Designing an antibody Fv against a CoA-binding domain

A protein surface made of loops and short helices, with charged side chains scattered among hydrophobic ones, poses an awkward chemical problem: a binder has to bury enough nonpolar area while replacing the water it strips from polar groups. The target here was such a surface, on a CoA-binding domain-containing protein from the Terrabacteria group. All structures and outcomes below came from computer prediction, and none was measured in an experiment.

Target sequence: MMTSRHVSAELLHRLFRPRSIALVGATDNSRWSIFTFENLKTYGFSGPIYLVNPNRTIVHGEQAYKTLHALPEPVDLAFIMLPTKYVLSTIKEAAELGTTNFVVLTSGFSEVGERV

Starting heavy and light variable domains: VH: EVQLVESGGGLVQPGGSLRLSCATSGFDFDDYNMSWVRQPPGKALEWLGFIRTEDRGSTTEYSASVKGRFSISRDNSQSILYLQMNTLRAEDSATYYCARLVLGPSLMRYWGQGTSVTVSS VL: DIVMTQSPSSLAVSAGEKVTMSCKSSQSLLRESNGLNYLAWYQQKPGQSPKLLIYWASNRASGVPDRFTGSGSGTDFTLTINGVQAEDLAVYYCKQHLSGHTFGGGTKLELK

Co-folded model of the target and the binder:
């Protein structure tokens, strides 16, 4: 009997196969941003990839958005690539706009918010 | 805290012009698309149009009912949104609201208190 | 253009009762590419400006009590108030934002 595990295949598809993605804190100077963007392109992700940076209009050769609330839609998945002190507030803002899935990619792997 | 305050309403003759202002505070005005909505006395809300942020060219879109007569502009240095209304008609009599948009032109999360415009001879 | 039809135009209920009001669009508000219904509900209390109540058909805006429930998809949408309170006296507007922006005519809620 495999019904309970297999019954969530459609849910797993939504969790692992987002229809739209945001890279929050995207920049040409970050290995997290470059790596994530290039892997999505190499993987062949077919949905929109929104780049969010308050200080840059062009990131990875594409036009960026200044803020999450300026995006044309809530994304299915947001990669948070911001300093640790901004992570929770950013997740809260995105969740209030309707985003439910997050991956945090910050150089502050330290639990105390220390950064280089 | 987010505040939107409309002003510039009043009595105007048919065929006349009027400019409404929406003074904003408590947020980074430059980062938001902005919209105008009106409500004739005792009637439903009617969306009029919106203006995008400067990094999106401050482009505008209008409802068919006001296109060509009304124009929306913004002064980011003063954090003021404007509605220029030309060739006014009796059916333009309404309370006019400004609203802050999120998710592109989609959601009007914050609204002003409104300013009243009466077009009458 | 998308036409939005709300019904009933008004209703009167006793406090604590369940209220259901309808919003119908002339064409589907579901965008297949993202799975979202481009339908919002706004509340306007007497003498006040409108307030966003429900977005994407079923998401409650911040600070909206859980007695407010939005439901429906495509062309047929419902706002339900489960246990009406005195502060809920208002006109309720649905609005589509898939193609342009169109408000419905409103449903006025009154207490008996």
């Amino acid at each position: 009997m495999m019904t309970s595990r297999h019954v969530s295949a459609e849910l797993l598809h939504r969790l692992f196969r987002p229809r739209s993605i945001a890279l929050v804190g995207a920049t040409d100077n970050s290995r997290w941003s470059i790596f994530t963007f290039e892997n999505l392109k190499t993987y062949g992700f077919s949905g929109p990839i929104y780049l969010v940076n308050p200080n840059r209009t062009i990131v990875h050769g594409e036009q960026a958005y200044k803020t999450l609330h300026a995006l044309p839609e809530p994304v299915d998945l947001a990669f948070i690539m911001l300093p640790t002190k901004y992570v929770l507030s950013t997740i809260k803002e995105a969740a209030e706009l309707g985003t439910t899935n997050f991956v945090v990619l910050t150089s502050g792997f330290s639990e105390v918010g220390e950064r280089v | 805290e987010v505040q939107l305050v409309e002003s510039g309403g009043g009595l105007v003759q048919p065929g006349g012009s009027l400019r409404l202002s929406c003074a904003t505070s408590g947020f980074d005005f430059d980062d938001y698309n902005m919209s105008w909505v009106r409500q004739p006395p005792g009637k439903a809300l009617e969306w009029l149009g919106f203006i995008r942020t400067e990094d999106r060219g401050s482009t505008t879109e209008y409802s068919a009912s006001v296109k060509g007569r009304f124009s929306i502009s913004r002064d980011n240095s003063q954090s003021i949104l404007y509605l220029q209304m030309n060739t006014l008609r009796a059916e333009d009599s309404a309370t006019y609201y400004c609203a802050r948009l999120v998710l592109g032109p989609s959601l009007m999360r914050y609204w002003g208190q409104g300013t009243s415009v009466t077009v009458s001879s | 253009d998308i036409v939005m039809t709300q019904s009933p135009s008004s209703l009167a209920v006793s406090a604590g009762e369940k209220v259901t009001m309808s919003c119908k669009s002339s064409q589907s508000l579901l965008r297949e590419s993202n799975g979202l219904n481009y339908l919002a509900w706004y509340q306007q209390k007497p003498g006040q400006s409108p307030k966003l109540l429900i977005y994407w058909a079923s998401n409650r805006a911040s600070g909206v009590p859980d007695r407010f429930t939005g439901s429906g998809s495509g062309t047929d949408f419902t706002l339900t108030i489960n246990g009406v309170q005195a502060e809920d006296l208002a006109v309720y507007y649905c609005k589509q934002h898939l193609s342009g922006h169109t408000f419905g005519g409103g449903t006025k809620l009154e207490l008996k």

Numbering runs sequentially along each chain, with no antibody scheme applied. Each mutant was made from, and compared with, the best design up to that point, which I call the template. The starting Fv could not be placed on the target with confidence.

1. Heavy R56Q with heavy V102I scored below the template. The replacements removed a positive charge from CDR-H2 and added a methylene group to CDR-H3. Neither design docked reliably, so no contact could explain the difference, and the pair was dropped.

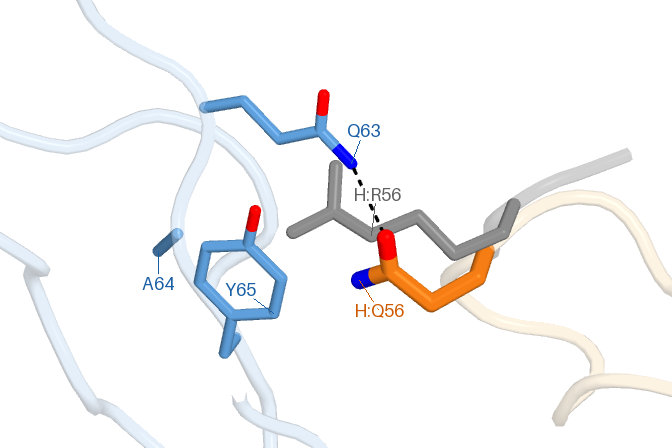
Heavy R56Q near target Gln63, Ala64 and Tyr65, with the old side chain in gray, the new one in orange and target residues in blue. Each close-up shows one of several predicted models, with close polar atoms joined by dashes; the text counts only contacts that most of the models share.

2. Pairing heavy R56Q with light G35R gave weaker predicted binding. In effect, an arginine moved from CDR-H2 to CDR-L1, where it displaced a flexible glycine. The placement remained uncertain and the template stayed.

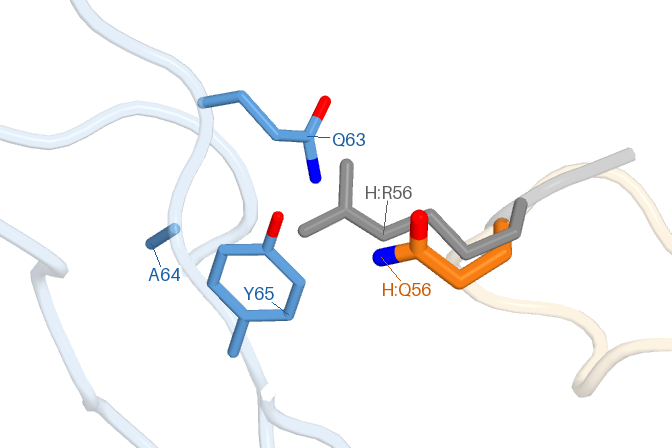
Heavy R56Q beside target Gln63, Ala64 and Tyr65.

3. With heavy L103H and G104V plus light S33G and W56R, predicted affinity decreased. Two hydrophobic side chains, in CDR-H3 and CDR-L2, became polar, and one glycine was lost while another appeared. With no trustworthy complex, the cause could not be traced.

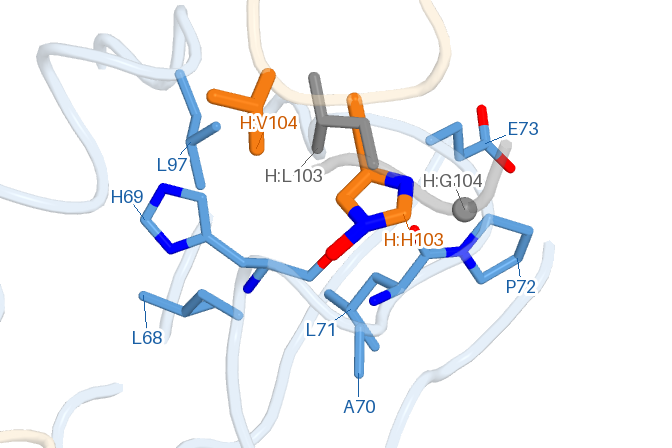
Heavy L103H and G104V with target Leu68 to Glu73 and Leu97.

4. The mutant carrying heavy Y32I and R56S and light G35P and Y38Q scored below the template. It gave up an aromatic ring in each CDR1, shortened a CDR-H2 side chain and constrained CDR-L1 with proline. No dependable binding mode emerged, and it was set aside.

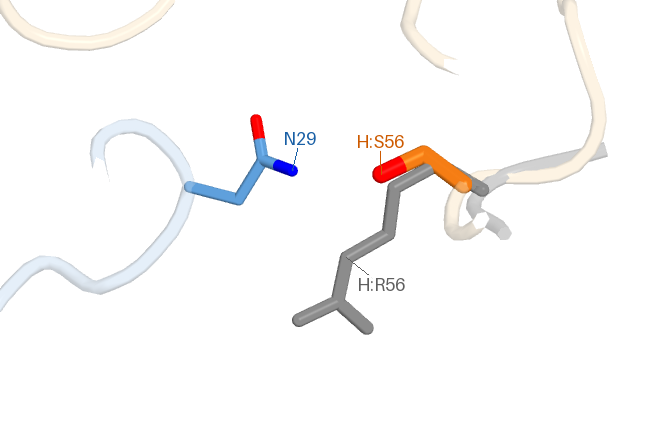
Heavy R56S near target Asn29, with the old binder superimposed on the new pose.

5. Heavy Y32F and D55E lowered predicted affinity. Both were conservative, deleting a hydroxyl in CDR-H1 and lengthening an acid in CDR-H2. The docking was still too uncertain to say why they cost anything.

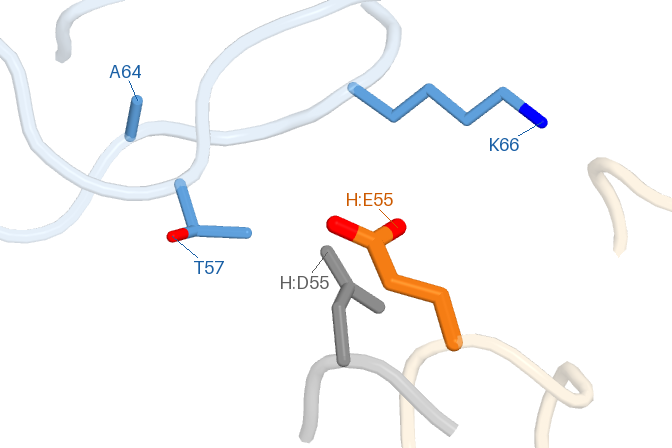
Heavy D55E with target Thr57, Ala64 and Lys66.

6. For light G35W and L36V, predicted binding was weaker. A large ring and a smaller, branched neighbor in CDR-L1 did not settle the Fv on the target, so the starting sequence remained the template.

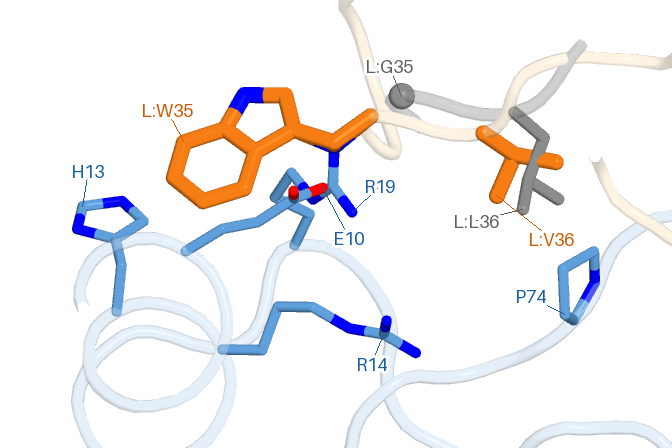
Light G35W and L36V with target Glu10, His13, Arg14, Arg19 and Pro74.

7. Light Y55K and N59R increased predicted affinity. For the first time the complex was modelled with confidence. Light Lys55, a framework residue just before CDR-L2, hydrogen-bonded to the backbone of target Glu96, and light Arg59 in CDR-L2 did the same at target Gly98. These target residues lie at and just beyond the end of a helix, where exposed carbonyls tend to welcome positively charged donors. That may explain the gain, although the two replacements were not separated. Both were carried forward.

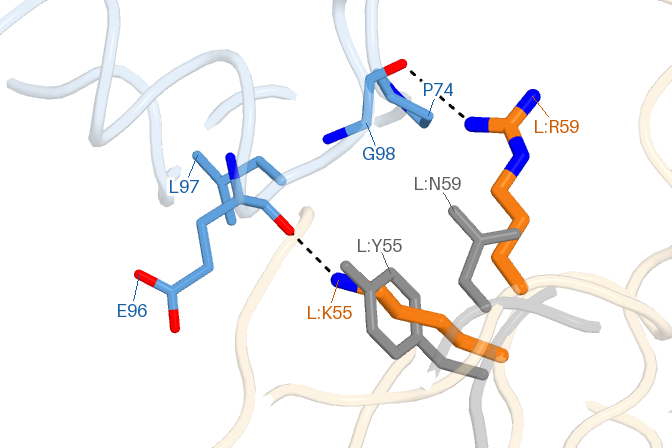
Light Y55K and N59R with target Pro74, Glu96, Leu97 and Gly98.

8. Heavy V102I with heavy R109S scored above the template. In CDR-H3, Ile102 rested against target His69 as valine had, perhaps fitting more snugly with its extra carbon. Heavy Arg109 had formed a salt bridge with target Glu96. Serine made no lasting contact there, but light Ser62 gained a hydrogen bond to that glutamate, so the salt bridge was evidently dispensable. V102I had also appeared in mutant 1, with a different partner and no settled pose, and cannot be credited alone. This mutant became the template.

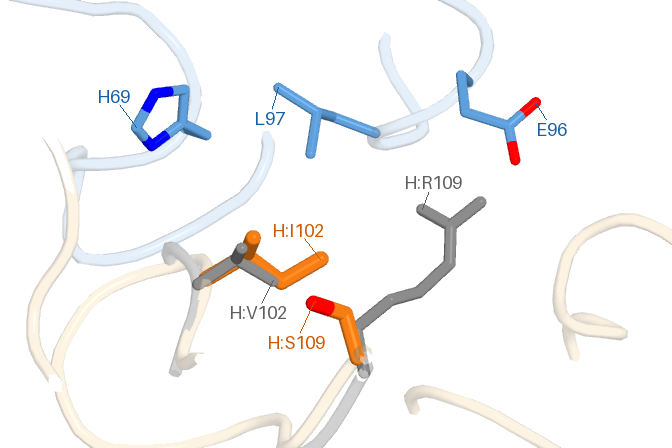
Heavy V102I and R109S with target His69, Glu96 and Leu97.

9. Predicted affinity decreased sharply with heavy D31E, L103R and G104H. In the template, heavy Asp31 in CDR-H1 formed a salt bridge with target Lys66 and lay against Thr67. In CDR-H3, heavy Leu103 and Gly104 made main-chain hydrogen bonds with the backbones of target His69 and Leu71, while the leucine side chain nestled against target Glu73, Pro74 and Leu97. The mutant had no reliable pose. Arginine probably suited that largely nonpolar patch poorly, and histidine may have crowded the close backbone approach, though the longer acid could also have contributed. None was kept.

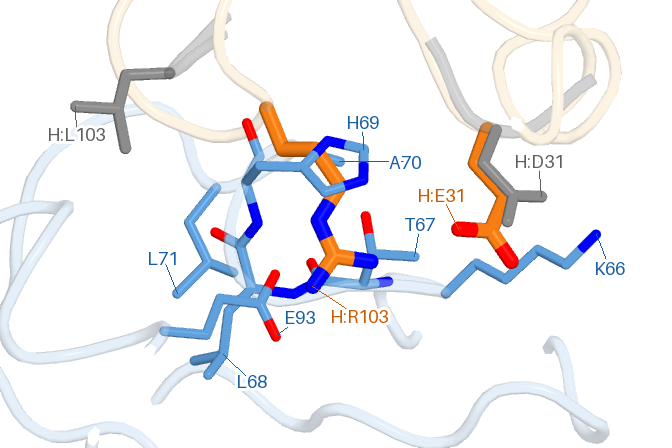
Heavy L103R and D31E with target Lys66 to Leu71 and Glu93, the mutant overlaid on the template's pose.

10. Heavy L103P and G104P, together with light S33D and K55S, scored far below the template. Confidence in the complex was lost. Proline has no amide hydrogen and restricts the main chain, so two in a row could plausibly disrupt the pairing with target His69 and Leu71. Light Ser33 had only grazed target Arg19, but light Lys55 had bonded to the backbone of target Glu96, and its loss may have added to the damage. The template was unchanged.

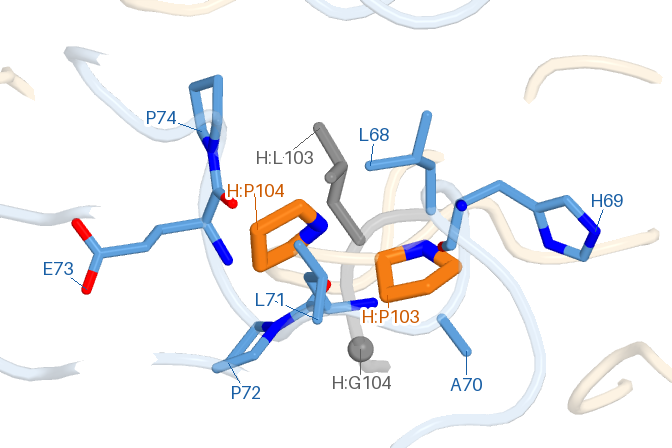
Heavy L103P and G104P with target Leu68 to Pro74, the mutant overlaid on the template's pose.

11. Light G35P, K55V and R59Q made predicted binding weaker, although the Fv still docked. Valine could not reproduce the lysine's hydrogen bond to the backbone of target Glu96, and the bond from light Ser62 to that residue vanished too. Light Gln59 brushed target Ala95 and Glu96, where arginine had by then only brushed Pro74 and Gly98. Light Pro35 lost the glycine's faint contact with target Arg19. A new salt bridge from light Arg31 to target Glu73 apparently did not make up for fewer donors at the helix end, and the mutant was discarded.

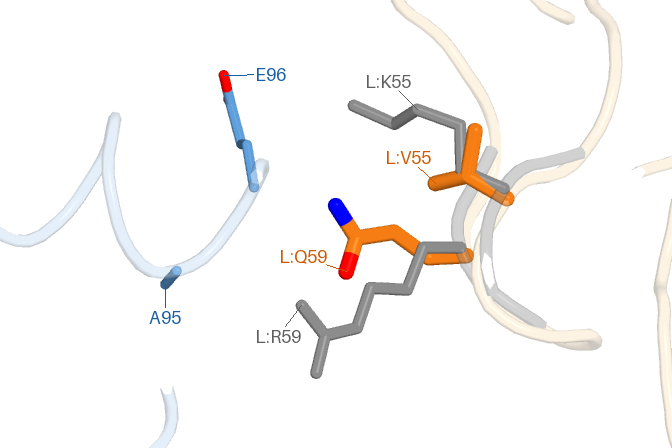
Light R59Q and K55V with target Ala95 and Glu96, the old binder superimposed on the new pose.

12. With heavy D55W and R56Q and light E32D, predicted binding was stronger. Heavy Asp55 had hardly reached target Gln63 and Lys66. Tryptophan spread across target Pro54, Asn55, Arg56, Thr57, Tyr65 and Lys66, and hydrogen-bonded to the backbone of Ala64. Heavy Arg56 had bonded to target Gln63 and the Ala64 backbone and lain against Gln63 and Tyr65, whereas glutamine merely skimmed Tyr65. Light residue 32 stayed at the fringe of target Arg19. The broad indole ring is the likeliest source of the gain, since R56Q shed contacts and had appeared in two unsuccessful mutants, but it was not tested alone. All three entered the template.

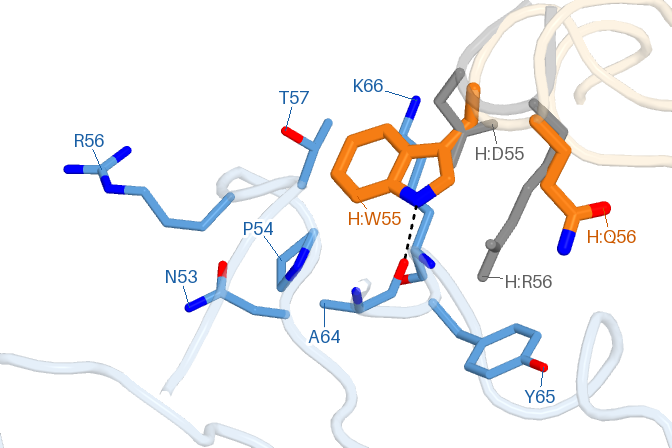
Heavy D55W and R56Q with target Asn53, Pro54, Arg56, Thr57, Ala64, Tyr65 and Lys66.

13. Heavy D31T and L101A plus light W56L and H97F raised predicted affinity. Heavy Thr31 gave up the aspartate's salt bridge to target Lys66, kept its contact with Thr67, and hydrogen-bonded to His69 through both side chain and backbone. Light Trp56 had leaned on target Pro74, while leucine only approached Gly98. Heavy 101 in CDR-H3 and light 97 in CDR-L3 had no persistent target contact before or after, so any effect was presumably indirect. The pose also shifted. Heavy Trp55 added packing against target Asn53 and Ala64 and traded its Ala64 hydrogen bond for one from its own backbone to Gln63, and light Leu36 left target Pro74. A closer fit around His69 is one possible explanation, and all four replacements were retained.

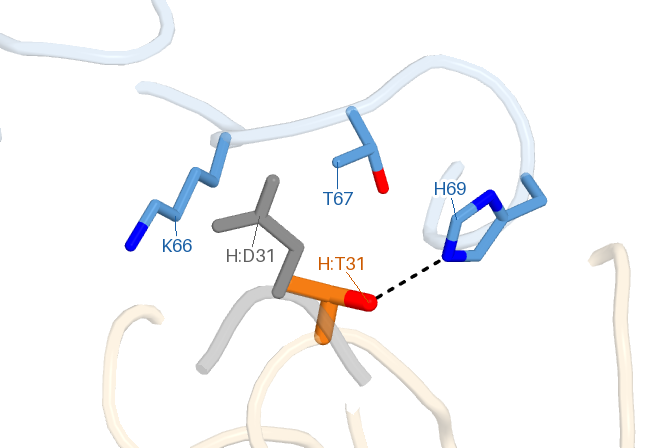
Heavy D31T with target Lys66, Thr67 and His69.

14. Heavy I102P with light K55T caused a large decrease in predicted affinity. The mutant could no longer be placed reliably. Heavy Ile102 had packed against target His69, and proline may have distorted the adjoining backbone that paired with the target. Light Lys55 was by now only in marginal contact with target Glu96, which points toward the proline without proving it. The template stood.

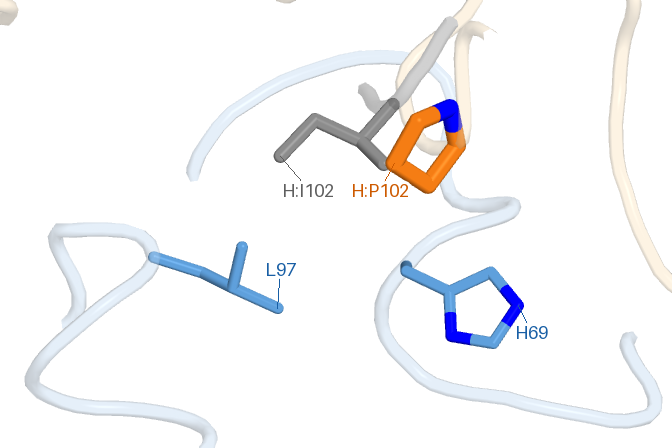
Heavy I102P with target His69 and Leu97, the mutant overlaid on the template's pose.

The best design overall was mutant 13, which scored far above the start and had a confidently predicted interface. It carried heavy D31T, D55W, R56Q, L101A, V102I and R109S, and light E32D, Y55K, W56L, N59R and H97F.

Final sequences: VH: EVQLVESGGGLVQPGGSLRLSCATSGFDFDTYNMSWVRQPPGKALEWLGFIRTEWQGSTTEYSASVKGRFSISRDNSQSILYLQMNTLRAEDSATYYCARAILGPSLMSYWGQGTSVTVSS VL: DIVMTQSPSSLAVSAGEKVTMSCKSSQSLLRDSNGLNYLAWYQQKPGQSPKLLIKLASRRASGVPDRFTGSGSGTDFTLTINGVQAEDLAVYYCKQFLSGHTFGGGTKLELK

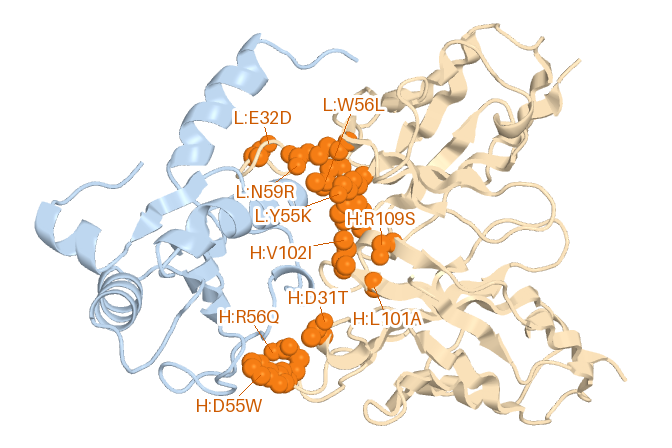
The whole final complex, with the target in pale blue, the binder in pale orange and side chains that differ from the start as orange spheres.

For this target, the predictions favor an interface centered on CDR-H3: a branched hydrophobe at heavy 102 against target His69, leucine at heavy 103 against Pro74 and Leu97, and glycine at heavy 104, with the backbone free to pair with His69 and Leu71. Heavy Thr31 and Tyr32 supply a small polar group and a ring around His69. At heavy 55, the favored side chain is a large aromatic covering target Asn53 to Thr57 and Ala64 to Lys66, with heavy Gln56 bonding to the Ala64 backbone.

On the light chain, the models favor long basic residues at 55 and 59 near the target helix end, where Arg59 finally bonded to the Ala95 backbone. Light Arg31 pairs with target Glu73, light Ser33 and Asn34 hydrogen-bond to Asp76, and light Leu36 and Tyr38 pack against Gly98 and Pro74. The predictions argue against proline at heavy 102 to 104, bulky polar residues at heavy 103 and 104, and short side chains at light 55, though each was tried only alongside other replacements.